Substitutions in a minibinder against a recombinase family protein

The target is a recombinase family protein from Actinomycetes: MRAFIYTRNASPSSEERDWQYEQCKTAAEEHHYEVIGTAHDNGHERSGLATLIEQLRTRDIDIVFTTDHATLGPTISALAAMVDEIHRNGAQLLTCAEPPLPASVTKMLVKFAQGHLDTPH

The starting binder has 93 residues: GIELEADPAGTRIRADISLADPARANETAALEDPDDRDRIVVLAVTAVDGALRLQLYVIDRDAKVRWIETDVPNPSNSLTAEFDLPAGSVRVR

Predicted complex (target, then binder):
Amino acid sequence: MRAFIYTRNASPSSEERDWQYEQCKTAAEEHHYEVIGTAHDNGHERSGLATLIEQLRTRDIDIVFTTDHATLGPTISALAAMVDEIHRNGAQLLTCAEPPLPASVTKMLVKFAQGHLDTPH
Amino acid sequence: GIELEADPAGTRIRADISLADPARANETAALEDPDDRDRIVVLAVTAVDGALRLQLYVIDRDAKVRWIETDVPNPSNSLTAEFDLPAGSVRVR
């Protein structure tokens, strides 16, 4: 399986970026996944996220690694939009510092992003 | 089926769970809190090794994921679970 690593800091820190990358790389190696690319953003930069999206759409990426969910999106809506983008391109999000969400939970998250979250009975 | 509700303070989640067959359970329900629209609460109920696994996920407005998990041995068809979010605990009856 082919993996892409995405990292994000609130402010520039090579130590924090390297730590996030190392966590994700270690998880990828434990699964025997090939890391084919990486991208990084500081603060409100979006160029790393744009690279991830372009790679998802143009390459055969199976797994996106981050340390936690908030790395992809600092809000529920931003996270849900990125989870949707990953899934629509046939990939899966794995978070090495938070529990994996079950498929049923990720489907609920995607419905939230689309504004179609059903009200409980 | 699963019915979820939050107390007025949003710190406790009650789940009323009714299952046709606990040994084959695989159900999910979500609660969108009308007083806190930036939080999502999802409960997954699955059968695992003769027990019923309850996994509550709370995703806050900051996209932080919190979870509470418990296994209920020898489950009946009807359960009530009360999750205490500050304590990170659950009581099942």
């Amino acid at each position: 399986m082919r993996a892409f690593i995405y990292t994000r800091n609130a402010s520039p820190s090579s130590e924090e970026r390297d730590w996030q990358y190392e966590q994700c790389k270690t998880a990828a190696e434990e699964h025997h996944y090939e890391v084919i690319g990486t991208a990084h953003d500081n603060g409100h930069e979006r160029s790393g996220l744009a690279t991830l999206i372009e790679q998802l759409r143009t390459r055969d990426i199976d797994i996106v690694f981050t340390t936690d969910h908030a790395t992809l999106g600092p809000t529920i809506s931003a996270l849900a939009a990125m989870v949707d983008e990953i899934h629509r391109n046939g990939a899966q999000l794995l978070t090495c510092a938070e529990p994996p969400l079950p498929a049923s939970v990720t489907k609920m998250l995607v419905k939230f992003a689309q504004g179609h979250l059903d009200t409980p009975h | 089926g699963i019915e979820l509700e939050a107390d007025p303070a949003g710190t406790r989640i009650r789940a009323d769970i009714s299952l046709a067959d606990p040994a084959r359970a695989n159900e999910t329900a979500a609660l969108e809190d009308p007083d806190d629209r930036d939080r999502i609460v999802v409960l997954a109920v699955t059968a695992v090794d003769g027990a019923l696994r309850l996994q509550l996920y709370v995703i806050d407005r900051d996209a932080k994921v919190r979870w509470i998990e418990t296994d209920v041995p020898n489950p009946s068809n009807s359960l009530t679970a009360e999750f205490d979010l500050p304590a990170g605990s659950v009581r099942v009856r």

All structures and binding effects here are model predictions, and experiments might show something different.

How is binding affected by changing the binder's L to F at position 31 and V to A at position 65? Negatively, by prediction. L31, on strand 3, has no steady target contact, while V65, on strand 6, rests against target H69. Shortening that valine may cost packing, but the variant cannot be placed reliably and the two effects are not separated. The starting design remains the parent sequence, the best so far, on which the next variant is built.

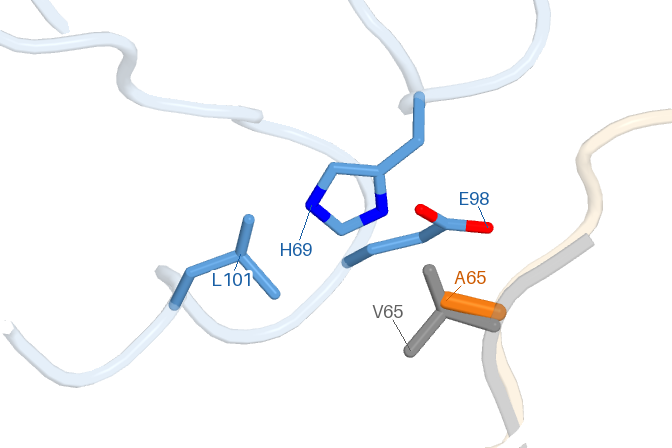
V to A at position 65, with the old side chain gray, the new one orange, and target H69, E98 and L101 blue. Throughout, dashed lines are the polar contacts of just the one model drawn; only those that persist from model to model count as bonds in the text.

Does binding get worse or better with V to Y at position 42? Worse, the prediction says. This strand 4 valine sits against V105 and M108 of a target helix. The variant has no dependable modelled arrangement, but tyrosine is plausibly too bulky for that space.

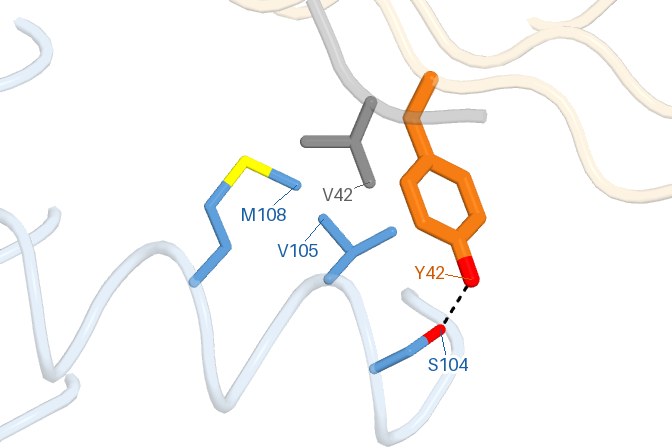
V to Y at position 42, with target S104, V105 and M108.

Does the variant with A to D at position 30 gain or lose affinity? It loses predicted affinity. A30, on strand 3, touches target M108. Where aspartate would sit is uncertain, though a charge probably suits this nonpolar neighbour less than a methyl group does.

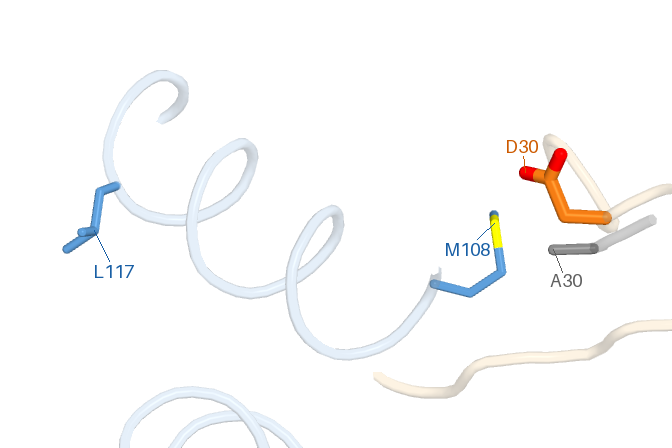
A to D at position 30, with target M108 and L117.

Would a variant with A to M at position 29 and L to F at position 31 bind less well than the parent sequence? No, it is expected to bind about as well. On strand 3, A29 only grazes target M108 and L31 has no steady partner. Both new side chains reach target P120, while binder T28 loses its hydrogen bond to target S104, perhaps cancelling the gain. Neither substitution is kept.

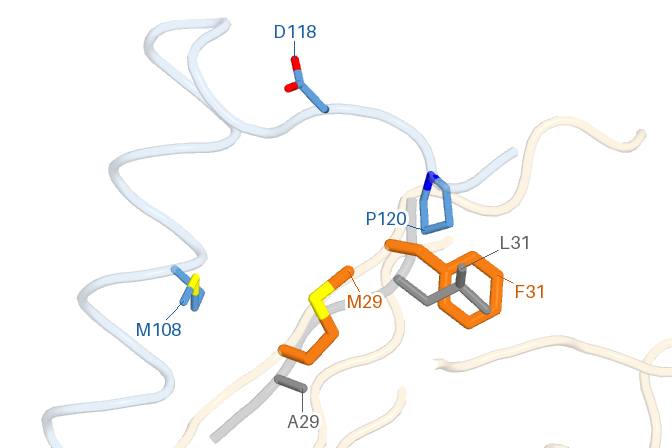
A to M at position 29 and L to F at position 31, with target M108, D118 and P120.

Do D to E at position 60 and K to D at position 64 strengthen binding? No, computed binding gets weaker. D60, on strand 5, brushes target I76, and K64, on strand 6, makes no lasting contact. The binder becomes more negative, but with its placement unresolved, contacts do not explain the loss.

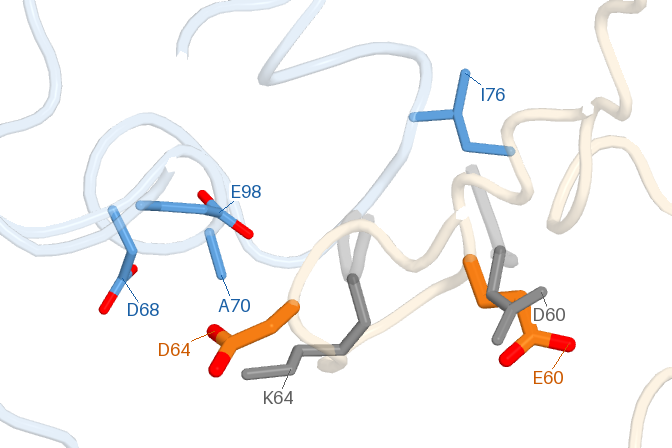
D to E at position 60 and K to D at position 64, with target D68, A70, I76 and E98.

Does I to R at position 59 improve binding, or is it a liability? It is a predicted liability. This strand 5 isoleucine makes a hydrophobic contact with target L109. No trustworthy complex emerges with arginine, whose length and charge probably fit poorly there.

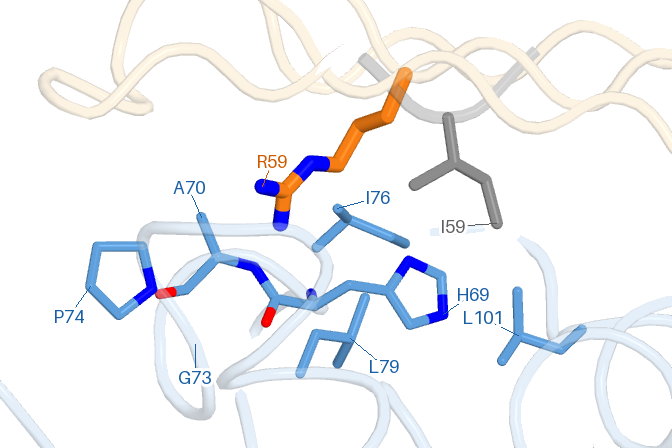
I to R at position 59, with target H69, A70, I76, L79 and L101.

How is binding affected by E to Q at position 32 with I to L at position 59? Negatively, in the model. E32, on strand 3, scarcely reaches target F112, whereas I59 lies against target L109. Leucine stays hydrophobic but branches differently, which may spoil the fit. The new contacts are uncertain, and this pair alone cannot assign the blame.

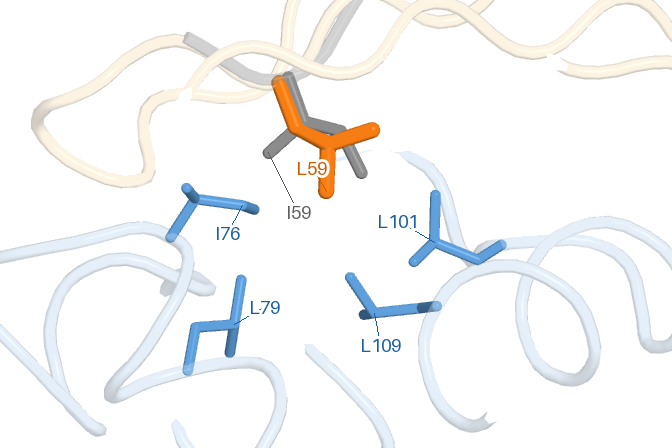
I to L at position 59, with target I76, L79, L101 and L109.

Is binding worse or better with V to Y at position 65? Worse, as modelled. Valine meets target H69, and the tyrosine variant finds no convincing placement. Since the variant carrying alanine here also falls behind, the site may prefer a medium-sized, beta-branched residue, which also suits a strand.

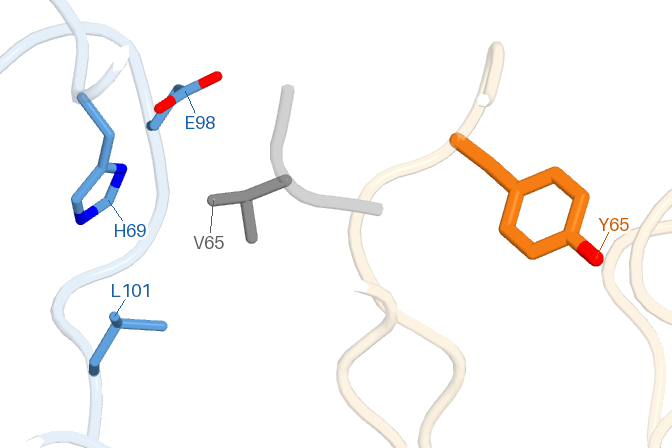
V to Y at position 65, laid onto the parent sequence's pose, with target H69, E98 and L101.

Does the variant with R to A at position 61 gain or lose affinity? It gains predicted affinity. This loop residue forms a backbone-to-backbone hydrogen bond with target I76, which alanine preserves. Elsewhere, binder V65 gains a backbone hydrogen bond to target E98, binder T28 loses its bond to target S104 and its contact with M108, and binder A63 leaves target T75. The arginine side chain appears dispensable, and removing it may let the binder settle differently. A61 joins the parent sequence.

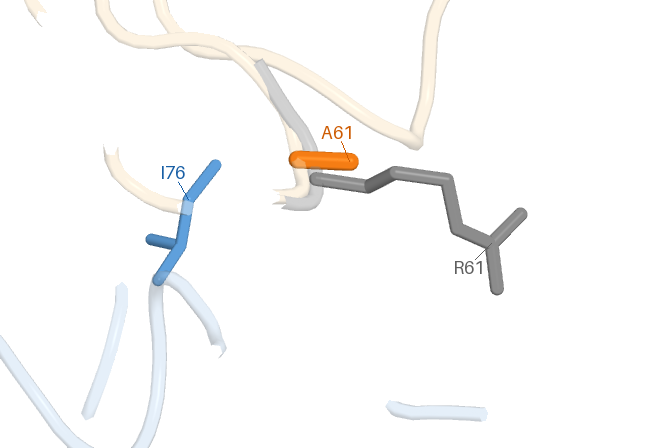
R to A at position 61, with target I76.

Would the variant with A to Y at position 63 bind less well than the parent sequence? Yes, far less well by prediction. A63, on strand 6, tucks against target A70 and L79. The variant's geometry is unsettled, but a space that suits a methyl group probably cannot hold an aromatic ring.

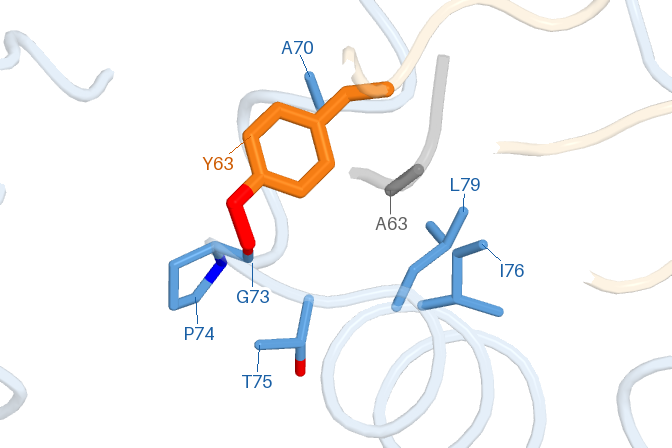
A to Y at position 63, with target A70, G73, P74, T75, I76 and L79.

Do T to N at position 28 and V to Y at position 65 strengthen binding? No, modelled binding gets much weaker. T28, on strand 3, touches target S104, and V65 now contacts target H69, P99 and L101 besides its backbone bond to E98. The replacements cannot be located with confidence. Tyrosine, already unfavorable alone, likely contributes, while asparagine's share is unknown.

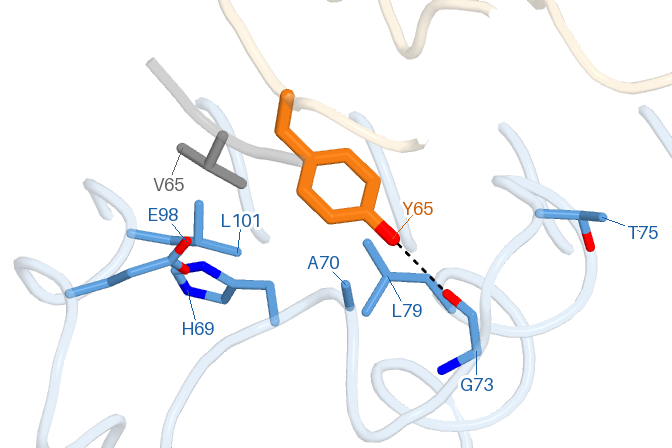
V to Y at position 65, with target H69, A70, L79, E98 and L101.

Does I to L at position 59, on its own, improve binding or is it a liability? It is a large liability in the prediction. Isoleucine presses against target L109, while the leucine variant has no reliable bound arrangement. The two are equal in size and similarly hydrophobic, so shape or strand preference seems to matter.

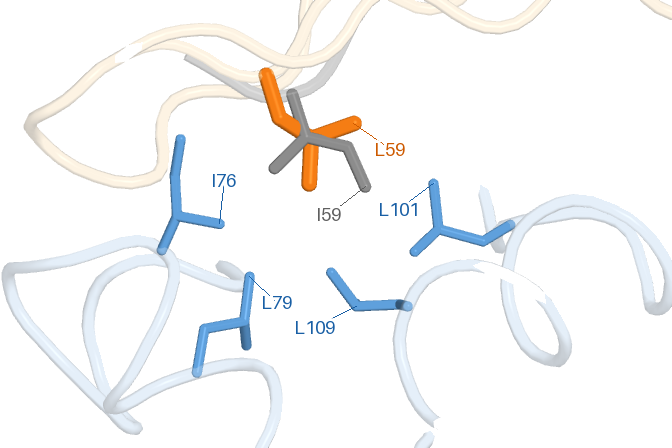
I to L at position 59, with target I76, L79, L101 and L109.

How is binding affected by R to E at position 39? Negatively, as computed. Either loop residue only skims target I76, and binder T28 even regains contact with target M108. The contacts do not explain the decline, though the charge reversal might.

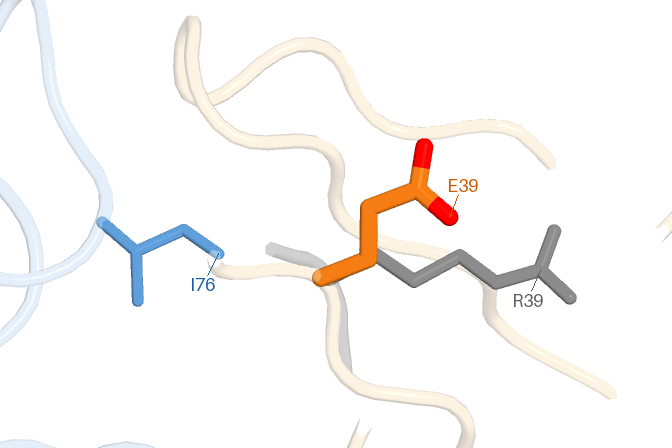
R to E at position 39, with target I76.

Does binding get worse or better with W to R at position 67? Far better, the model predicts. On strand 6, arginine lies against target P99 just as tryptophan does. The contact gains come elsewhere: binder T28 recovers its hydrogen bond to target S104 and its packing with M108, and binder I59 reaches target L101. A flexible, polar side chain may let the whole sheet seat better. R67 is carried forward.

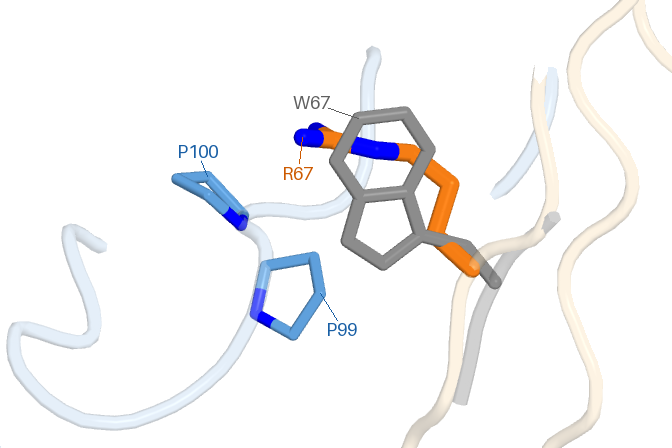
W to R at position 67, with target P99 and P100.

Does the variant with E to A at position 32 and P to A at position 34 gain or lose affinity? Neither; predicted affinity is about unchanged. Position 32 goes from no steady contact to touching target F112, while loop position 34 stays unengaged. Binder I59 gains contact with target I76 as binder I40 loses it. These shifts seem to add little, and the parent sequence stands.

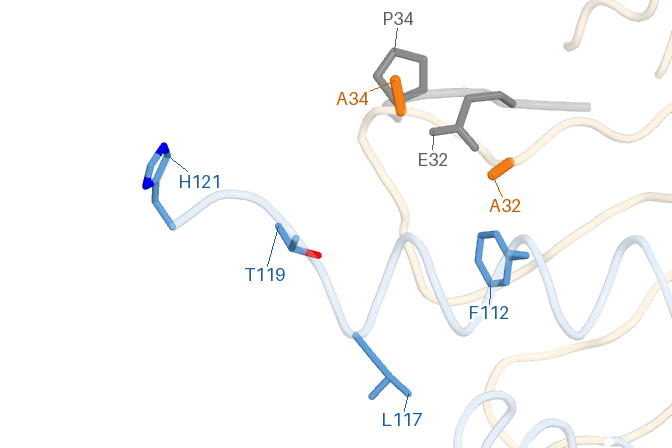
E to A at position 32 and P to A at position 34, with target F112, L117, T119 and H121.

Would a variant with E to G at position 32 and A to V at position 44 bind less well than the parent sequence? No, it is expected to bind better. Neither original residue has a steady target contact. G32 lightly brushes target F112 and L117, V44 on strand 4 just reaches target S104 and V105, and binder I59 gains target I76. A closer fit is plausible, but neither substitution can be credited alone. Both are kept.

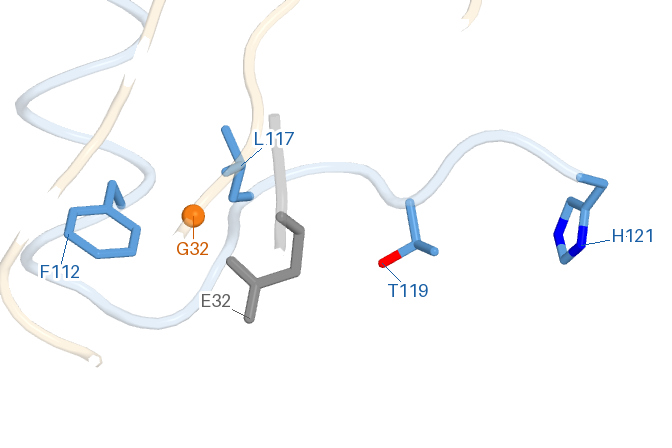
E to G at position 32, with target F112, L117, T119 and H121.

Do I to L at position 40 and P to R at position 86 strengthen binding? No, predicted binding stays about the same. On strand 4, L40 keeps isoleucine's contacts with target L109 and F112 but drops M108, and loop position 86 remains without a steady partner. Binder R67 gains a hydrogen bond to the backbone of target P99, perhaps offsetting the lost bonds to target S104 and E98 and the lost contact between binder A63 and target T75. Neither substitution is adopted.

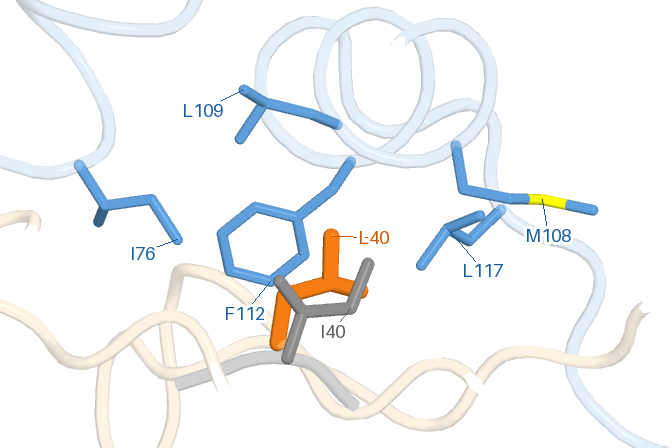
I to L at position 40, with target I76, M108, L109, F112 and L117.

The best design combines E to G at position 32, A to V at position 44, R to A at position 61 and W to R at position 67. It has a confidently modelled interface and is predicted to bind far better than the start: GIELEADPAGTRIRADISLADPARANETAALGDPDDRDRIVVLVVTAVDGALRLQLYVIDADAKVRRIETDVPNPSNSLTAEFDLPAGSVRVR

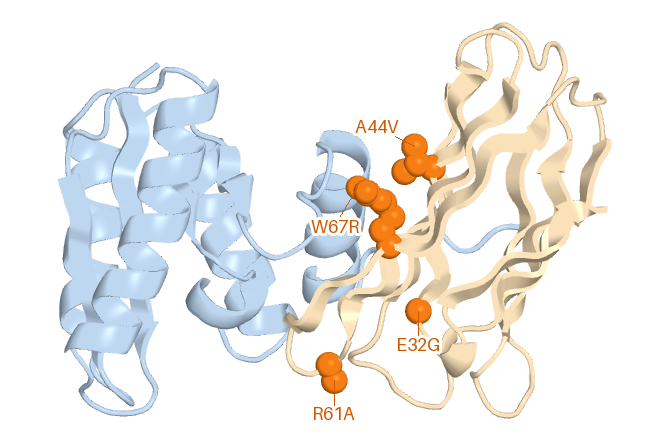
The whole final complex, with the target pale blue, the binder pale orange and the side chains that differ from the start as orange spheres.

The predictions favor a binder whose strands present a closely fitted, mostly nonpolar face. Binder A30, I40, V42, Y57 and I59 cover the target stretch from L101 to F112, with binder T28 hydrogen bonding to target S104. They favor alanine at binder positions 30 and 63, valine at 42 and 65, and specifically isoleucine at 59, whereas 40 appears to tolerate leucine. Alanine suffices at 61, where the backbone bonds to target I76, arginine outperforms tryptophan at 67 beside target P99, and glycine at 32 with valine at 44 helps as a pair. They disfavor tyrosine at 42, 63 or 65, aspartate at 30, arginine or leucine at 59, glutamate at 39, and glutamate at 60 combined with aspartate at 64.